Designing a minibinder against a DUF4279 protein

The target is a DUF4279 domain-containing protein from unclassified Elusimicrobiota, possibly a single domain of it.

Target sequence: MLGRENITVRLKITSSTLTAADIEARLGMKPDESWKLGDKTGVFGAIEKAHCYALVSTPMPTASLDEHVQSILRRAAPVAAKIGEFAAQAKIQMICTIQRKTLPPISLGRDDVRWLGVMGAQLDVEVTLMPDPAREALRGGGAAGDPAKKPPTTGF

Starting minibinder, 68 residues: MSEEEYRFRIRYEPTESGNVRVTVEEKNAEDKGILIEKQKIEFPADGDPDEFIAALREAYRFLAEEVR

Here is the predicted structure of the unmutated complex.
């Protein structure tokens, strides 16, 4: 649902040859999300170009990125080496999806990076900055002795 | 109703040359099907966590300046 602030972290294993069932059998762990190559992605016939096995972070949408990352890495750690064994046959990604009105902190610790390395995982951080008209109105410049009025931001 | 969203991506990926590339990309406000590369950092791949952390920090710093 667009319009709600959120952070979600996924650890995705995608492959043209390994199914989610194959990965589940090897890891002994059920995915939170999965699909098969050729599955429809939506209304207009776009299709999945690979099989997918994914873990999805469980903290509340308002929790920090770090809490979401730790949720994933704690689950993945016991099987991280097994995940890394897929790297020749699959793409392993940690995908951080951020939808917030202001840019939150984005960082990883040394242990986080070591776990990503063990798994052979790549990192994607996707940030959507939501409009905040109410905050723009409240911050319209002059309230704190700064007379500048900041117009709504429309450009990049 | 006419709310505008800004979309950015920090992507950390290996290259064919054995380097790692960290990019910051932004959707074009006038043509939302186009991602415009705003920053690119490329360095040799290794196993050092500190290189990864530094690259992510630099990408974050760039993004924070872009959206300020």
């Amino acid at each position: 649902m667009l319009g709600r602030e959120n952070i979600t972290v996924r650890l995705k294993i995608t492959s043209s040859t390994l199914t989610a069932a194959d990965i589940e059998a090897r890891l002994g762990m059920k995915p939170d999300e999965s699909w098969k190559l050729g599955d429809k992605t939506g209304v207009f016939g776009a299709i999945e170009k690979a099989h997918c096995y994914a873990l999805v972070s469980t903290p509340m949408p308002t929790a920090s990125l770090d809490e979401h990352v730790q949720s994933i890495l704690r689950r993945a750690a016991p099987v991280a080496a097994k995940i890394g064994e897929f790297a020749a046959q699959a793409k392993i990604q940690m995908i951080c999806t951020i939808q917030r009105k202001t840019l939150p902190p984005i960082s990883l610790g040394r242990d986080d990076v070591r776990w990503l390395g063990v798994m052979g995982a790549q990192l994607d951080v996707e940030v959507t900055l939501m409009p905040d008209p109410a905050r723009e109105a409240l911050r319209g410049g002059g309230a704190a002795g700064d007379p500048a009025k900041k117009p709504p931001t429309t450009g990049f | 109703m006419s709310e505008e969203e800004y979309r950015f991506r920090i992507r950390y990926e290996p290259t064919e040359s054995g380097n790692v590339r960290v990019t910051v990309e932004e959707k074009n406000a006038e043509d939302k099907g186009i991602l415009i590369e705003k920053q690119k950092i490329e360095f040799p791949a290794d196993g050092d966590p500190d290189e990864f952390i530094a690259a992510l920090r630099e990408a974050y710093r760039f993004l924070a300046e872009e959206v300020r």

The site combines a target strand, Gln122 to Leu129, with a loop and helix spanning Leu103 to Leu116. The binder's first strand pairs with the target strand through the backbones of binder residues 6, 8, 10 and 12, while its helix lies against the target's loop and helix. All structures and outcomes here are computed predictions, untested by experiment.

Each mutant is built from and compared with the incumbent, the best design so far. Replacements always name binder residues.

Can the Y6F+I10L mutant out-bind the starting design?

Prediction: No, it ties, and the start remains the incumbent. Binder residue 6 gives up its backbone hydrogen bond and packing with target Leu129 and meets target Glu126 instead. Leu10 keeps the backbone pairing with target Val125. New hydrogen bonds from binder Glu5 and Arg7 to the target strand may compensate.

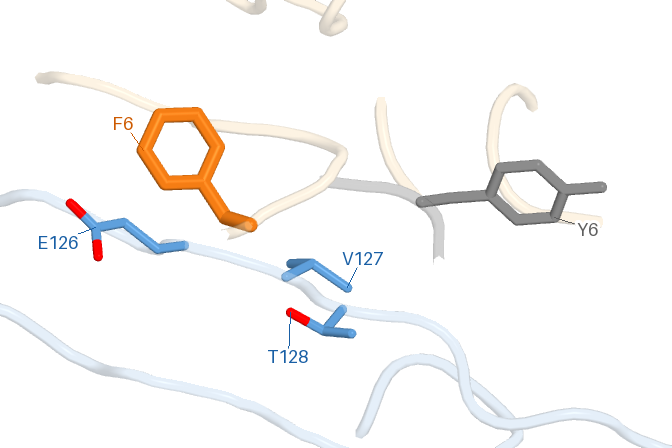
Y6F near target Glu126, Val127 and Thr128, with the old binder laid onto the new pose (old side chain gray, new orange, target residues blue). Each close-up shows one of several predicted models, with close polar atoms joined by dashes; the text follows the consensus of the predictions, so the two can differ.

Does the L63F mutant lose affinity for the target?

Prediction: Yes, a great deal, and it is discarded. Leu63, on the binder helix, rests against target Leu103. With phenylalanine there, no reliable bound arrangement emerges, perhaps because the rigid ring needs more room than leucine.

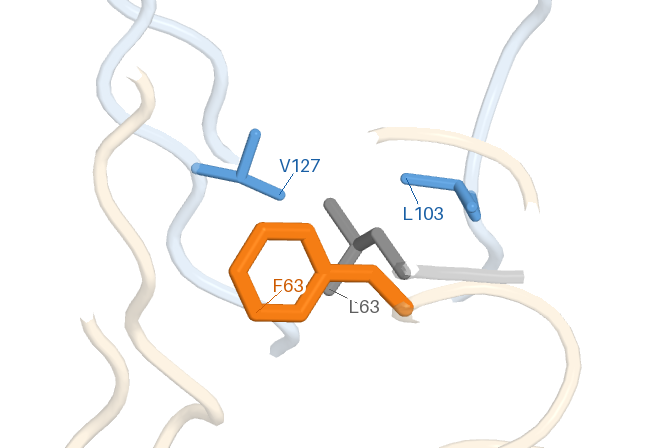
L63F laid onto the earlier pose, beside target Leu103 and Val127.

Is binding increased, decreased or unchanged by E5I+R9A+D50T+Y60S?

Prediction: Sharply decreased, so the incumbent stays. Binder Tyr60 covers target Leu103 through Ile106 and hydrogen-bonds to the Pro104 backbone, whereas serine hardly reaches that loop. Thr50 reduces a salt bridge with target Arg110 to a hydrogen bond, Ala9 only grazes the target strand, and Ile5 trades target Pro131 for Leu2. The binder shifts, and several losses probably contribute.

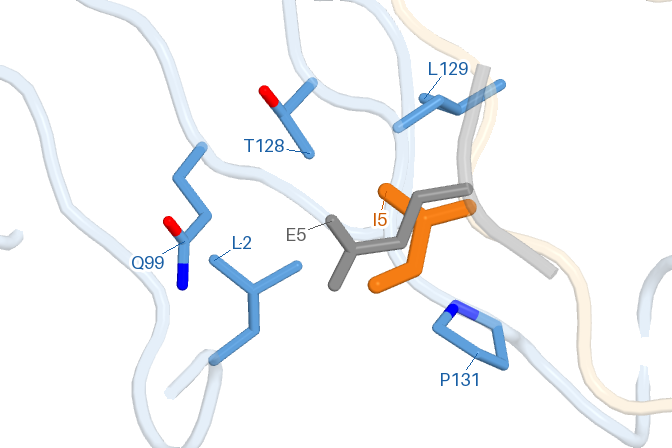
E5I with target Leu2, Thr128 and Pro131.

Which direction does binding move with E3L+F8R+P14Y+P49N?

Prediction: Steeply downward, and nothing is kept. In the incumbent, Glu3 touches target Pro131, Phe8 pairs with target Val127, Pro14 skims target Gln122, and Pro49 meets target Val113. The mutant cannot be placed with confidence. Putting a charge at hydrophobic position 8 is one possible cause among several.

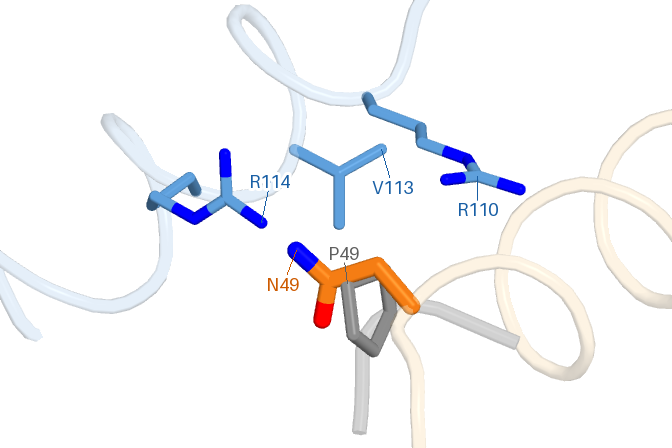
P49N beside target Arg110, Val113 and Arg114.

What is the effect of E26L on binding?

Prediction: Negative, strongly so, and Glu26 stays. This residue on the binder's second strand has no lasting contact with the target, yet the mutant's placement becomes uncertain. Interface contacts do not explain the loss.

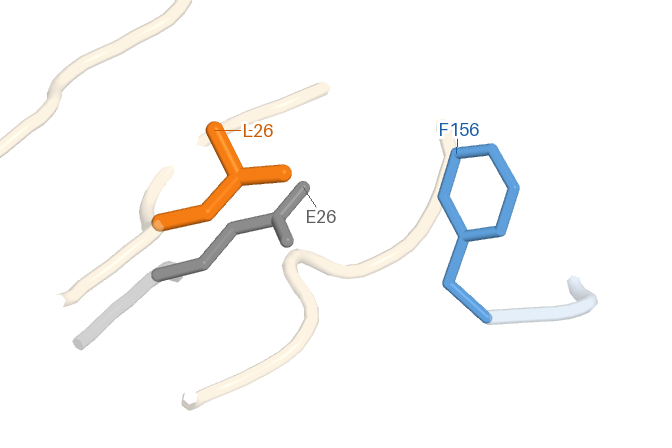
E26L with target Phe156.

Can the I10Y mutant out-bind the incumbent?

Prediction: No, it falls far short and is dropped. Tyr10 preserves the backbone pairing with target Val125 and adds packing there, but binder Tyr60 loses its hydrogen bond to target Pro104. The bulkier strand residue may disturb how the binder helix sits.

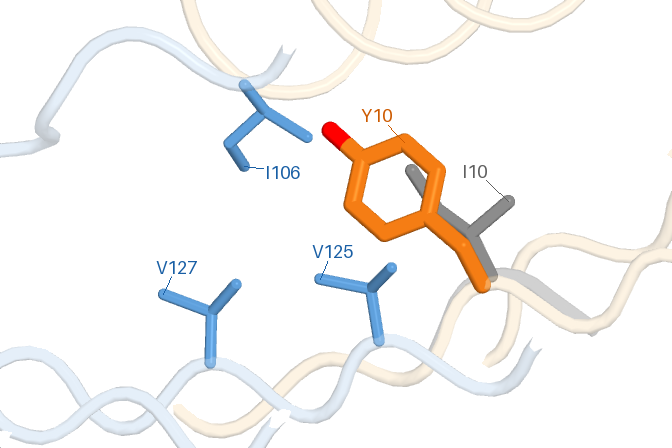
I10Y among target Ile106, Val125 and Val127.

Does the E5M+Y60D mutant lose affinity for the target?

Prediction: Yes, affinity is lost, and the incumbent holds. Met5 retains target Thr128 but releases Pro131. Asp60 touches only target Ile106, without tyrosine's broad coverage or hydrogen bond. A short, charged side chain probably suits this nonpolar loop poorly, though its effect is not isolated.

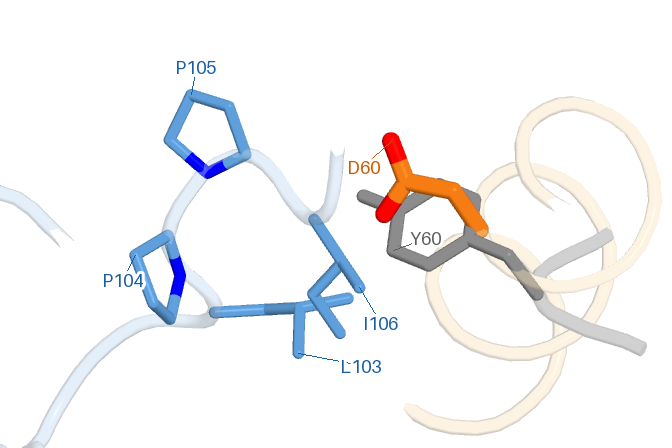
Y60D against target Leu103, Pro104, Pro105 and Ile106.

Is binding increased, decreased or unchanged by Y6L?

Prediction: Increased, and this mutant becomes the incumbent. Like tyrosine, leucine both pairs with the backbone of target Leu129 and packs against it. On the binder helix, Phe52 exchanges target Leu108 for Leu116, and Leu56 picks up target Ile106. The benefit may come from this subtle resettling.

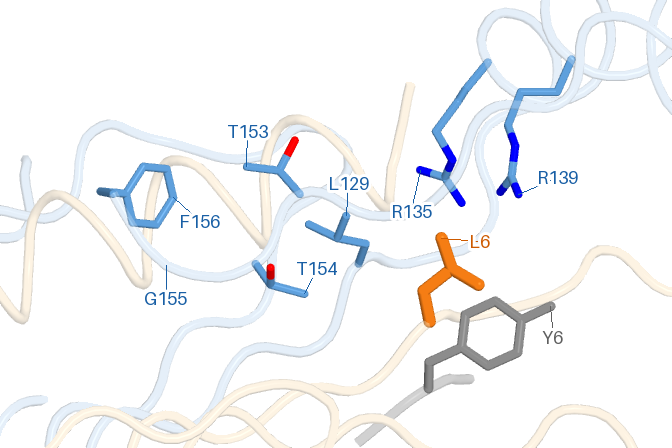
Y6L with target Leu129, Arg135, Arg139 and Phe156.

Which direction does binding move with S2P+L35W?

Prediction: Upward, and both replacements join Y6L in the incumbent. Position 2 lies in the binder's opening loop and position 35 on its third strand. Neither holds a contact with the target before or after, so any contribution is presumably indirect, perhaps through the binder's own fold.

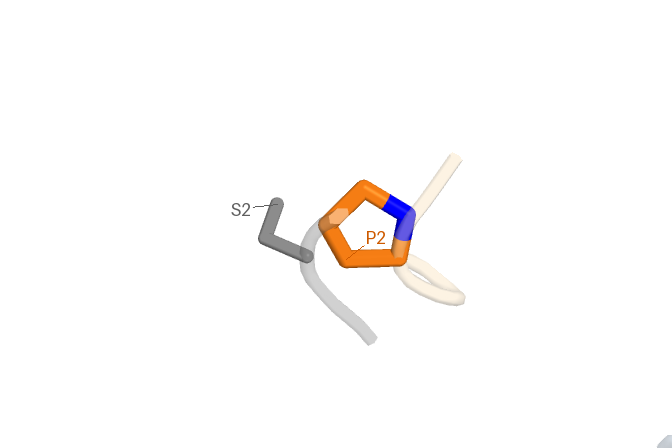
S2P, with no target residue close enough to draw.

What is the effect of L6M+D48Y+L63Y+V67A on binding?

Prediction: Negative, by a wide margin, and all four are rejected. The incumbent's Leu6 pairs with target Leu129, its Asp48 forms a salt bridge with target Arg110, and its Leu63 and Val67 meet target Leu103. The mutant yields no dependable complex. An aromatic at 63 echoes L63F, although the other replacements could also matter.

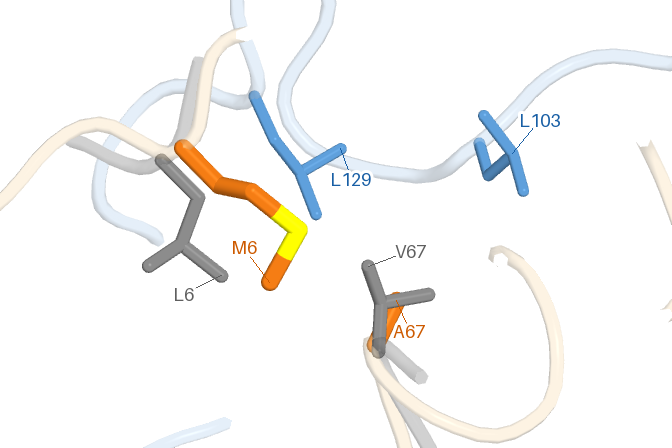
L6M and V67A near target Leu103 and Leu129.

Can the M1I+F52M mutant out-bind the incumbent?

Prediction: No, it falls short and is set aside. Binder residue 1 stays off the interface. Phe52 spans target Leu108, Val113, Leu116 and Leu123, while methionine reaches only Val113 and Leu123, suggesting that a broad ring fills this hydrophobic patch better. The binder's Asp48 salt bridge and Tyr60 hydrogen bond also disappear.

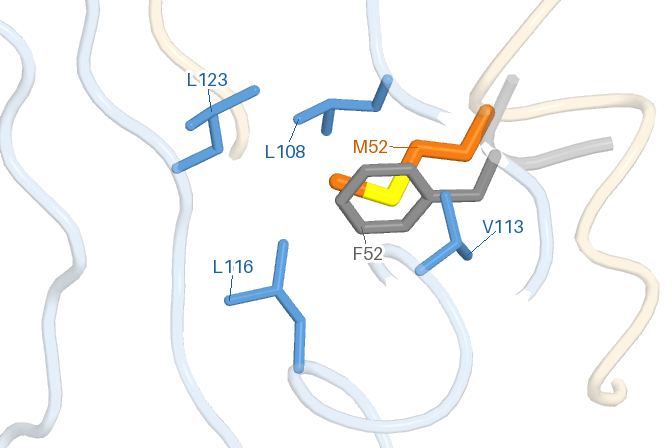
F52M among target Leu108, Val113, Leu116 and Leu123.

Does the E4D+L6A+P49E+L56K mutant lose affinity for the target?

Prediction: Yes, heavily, so the incumbent stands. Binder Leu56 nestles among target Ile106, Ser107, Leu108 and Leu123, whereas lysine offers only a hydrogen bond to the Leu108 backbone. Glu49 swaps packing against target Val113 for a salt bridge with Arg110. Binder Ala6 keeps its strand pairing, Asp4 makes no steady contact, and the binder shifts. Charging two nonpolar helix positions plausibly costs more than the new polar bonds return.

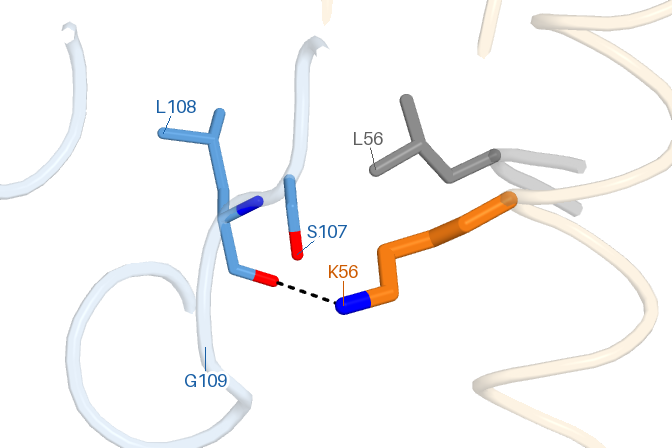
L56K beside target Ser107, Leu108 and Gly109, with the old binder laid onto the new pose.

Is binding increased, decreased or unchanged by E5L+F52Y+V67K+R68Y?

Prediction: Essentially unchanged, and none is carried forward. Tyr52 loses target Leu108 but keeps the rest of its patch and hydrogen-bonds to target Gln122 and the Leu123 backbone. Lys67 lets go of target Leu103 as Tyr68 takes it up, and Leu5 adds target Pro131. Binder Asp48 loses its salt bridge. Gains and losses appear to cancel.

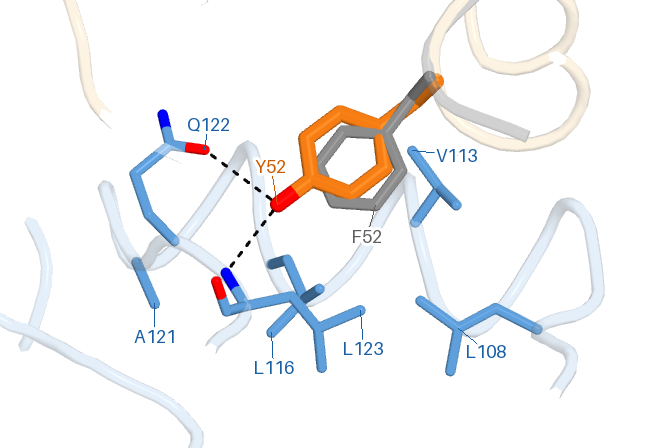
F52Y with target Val113, Leu116, Gln122 and Leu123.

Which direction does binding move with M1F+F8Y+R9F+F52Y?

Prediction: Downward, leaving the incumbent in place. Binder Phe1 is off the interface, and Tyr8 keeps its backbone pairing. Phe9 spreads over target Asp124 to Glu126 but lacks arginine's positive charge, which may be useful beside those acids. Tyr52 again loses target Leu108, this time without new hydrogen bonds. No single replacement can be blamed.

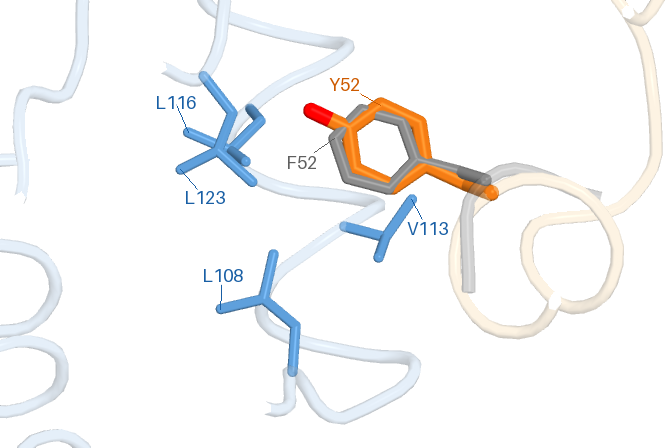
F52Y among target Leu108, Val113, Leu116 and Leu123.

What is the effect of F8V+P49F on binding?

Prediction: Negative, severely, and neither is adopted. Binder Phe8 pairs with target Val127 and binder Pro49 sits against target Val113, but the mutant has no trustworthy binding geometry to compare. Shrinking the first or enlarging the second could upset the fit.

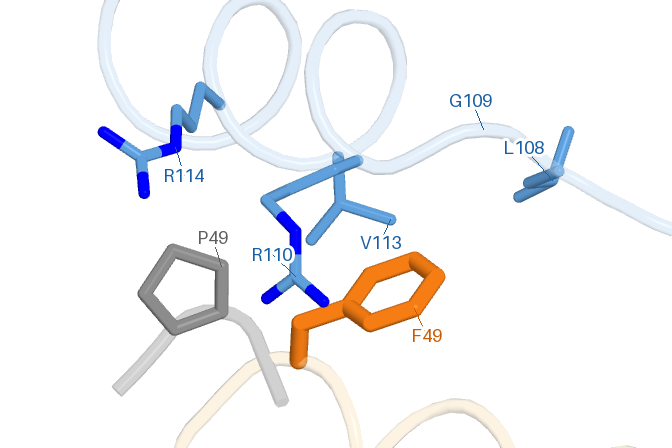
P49F near target Arg110, Val113 and Arg114.

Can the E3N+E5P+L6R+R7I mutant out-bind the incumbent?

Prediction: Yes, it can, and it takes over. Asn3 keeps target Pro131 while losing Glu136, and Pro5 moves from target Thr128 to Pro131. Arg6 preserves the backbone bond to target Leu129, and Ile7 covers target Glu126 as well as Thr128. Proline may stiffen the loop and isoleucine may favor the strand shape, but the credit belongs to the group. The gain comes despite losing the binder's Asp48 salt bridge.

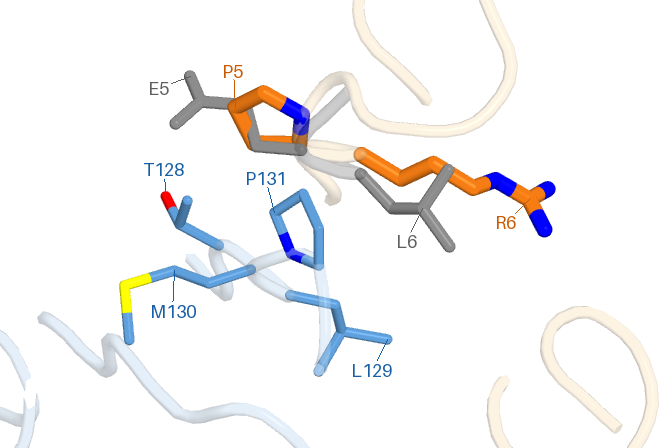
E5P and L6R along target Thr128, Leu129, Met130 and Pro131.

This mutant is the best design overall, predicted to bind far better than the start, from which it differs by S2P+E3N+E5P+Y6R+R7I+L35W.

Final sequence: MPNEPRIFRIRYEPTESGNVRVTVEEKNAEDKGIWIEKQKIEFPADGDPDEFIAALREAYRFLAEEVR

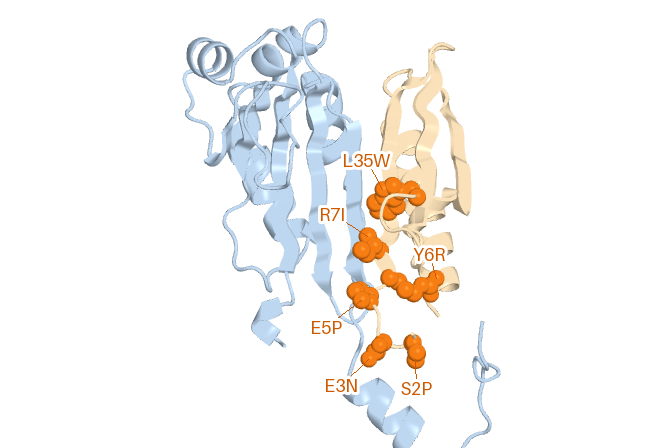
The final complex, with the target pale blue, the binder pale orange and side chains that differ from the start as orange spheres.

What does this target want from a binder?

The predictions favor a strand whose positions 6, 8, 10 and 12 pair with the backbones of target Leu129, Val127, Val125 and Leu123. Position 6 accepts side chains as different as leucine and arginine. The best design keeps hydrophobic Phe8 and Ile10, sets Pro5 and Ile7 against the target, and has salt bridges from Arg11 to target Asp124 and from Asp50 to target Arg110.

On the binder helix, they favor proline at 49 against target Val113, an aromatic ring at 52 and leucine at 56 around target Leu108 and Leu123, tyrosine at 60 across the target loop, and leucine at 63 beside target Leu103.

Single replacements argue against tyrosine at 10, phenylalanine at 63 and leucine at 26. Combined replacements suggest, less firmly, avoiding small polar residues at 60, a charge at 56, methionine at 52, and changes to Phe8 or Pro49.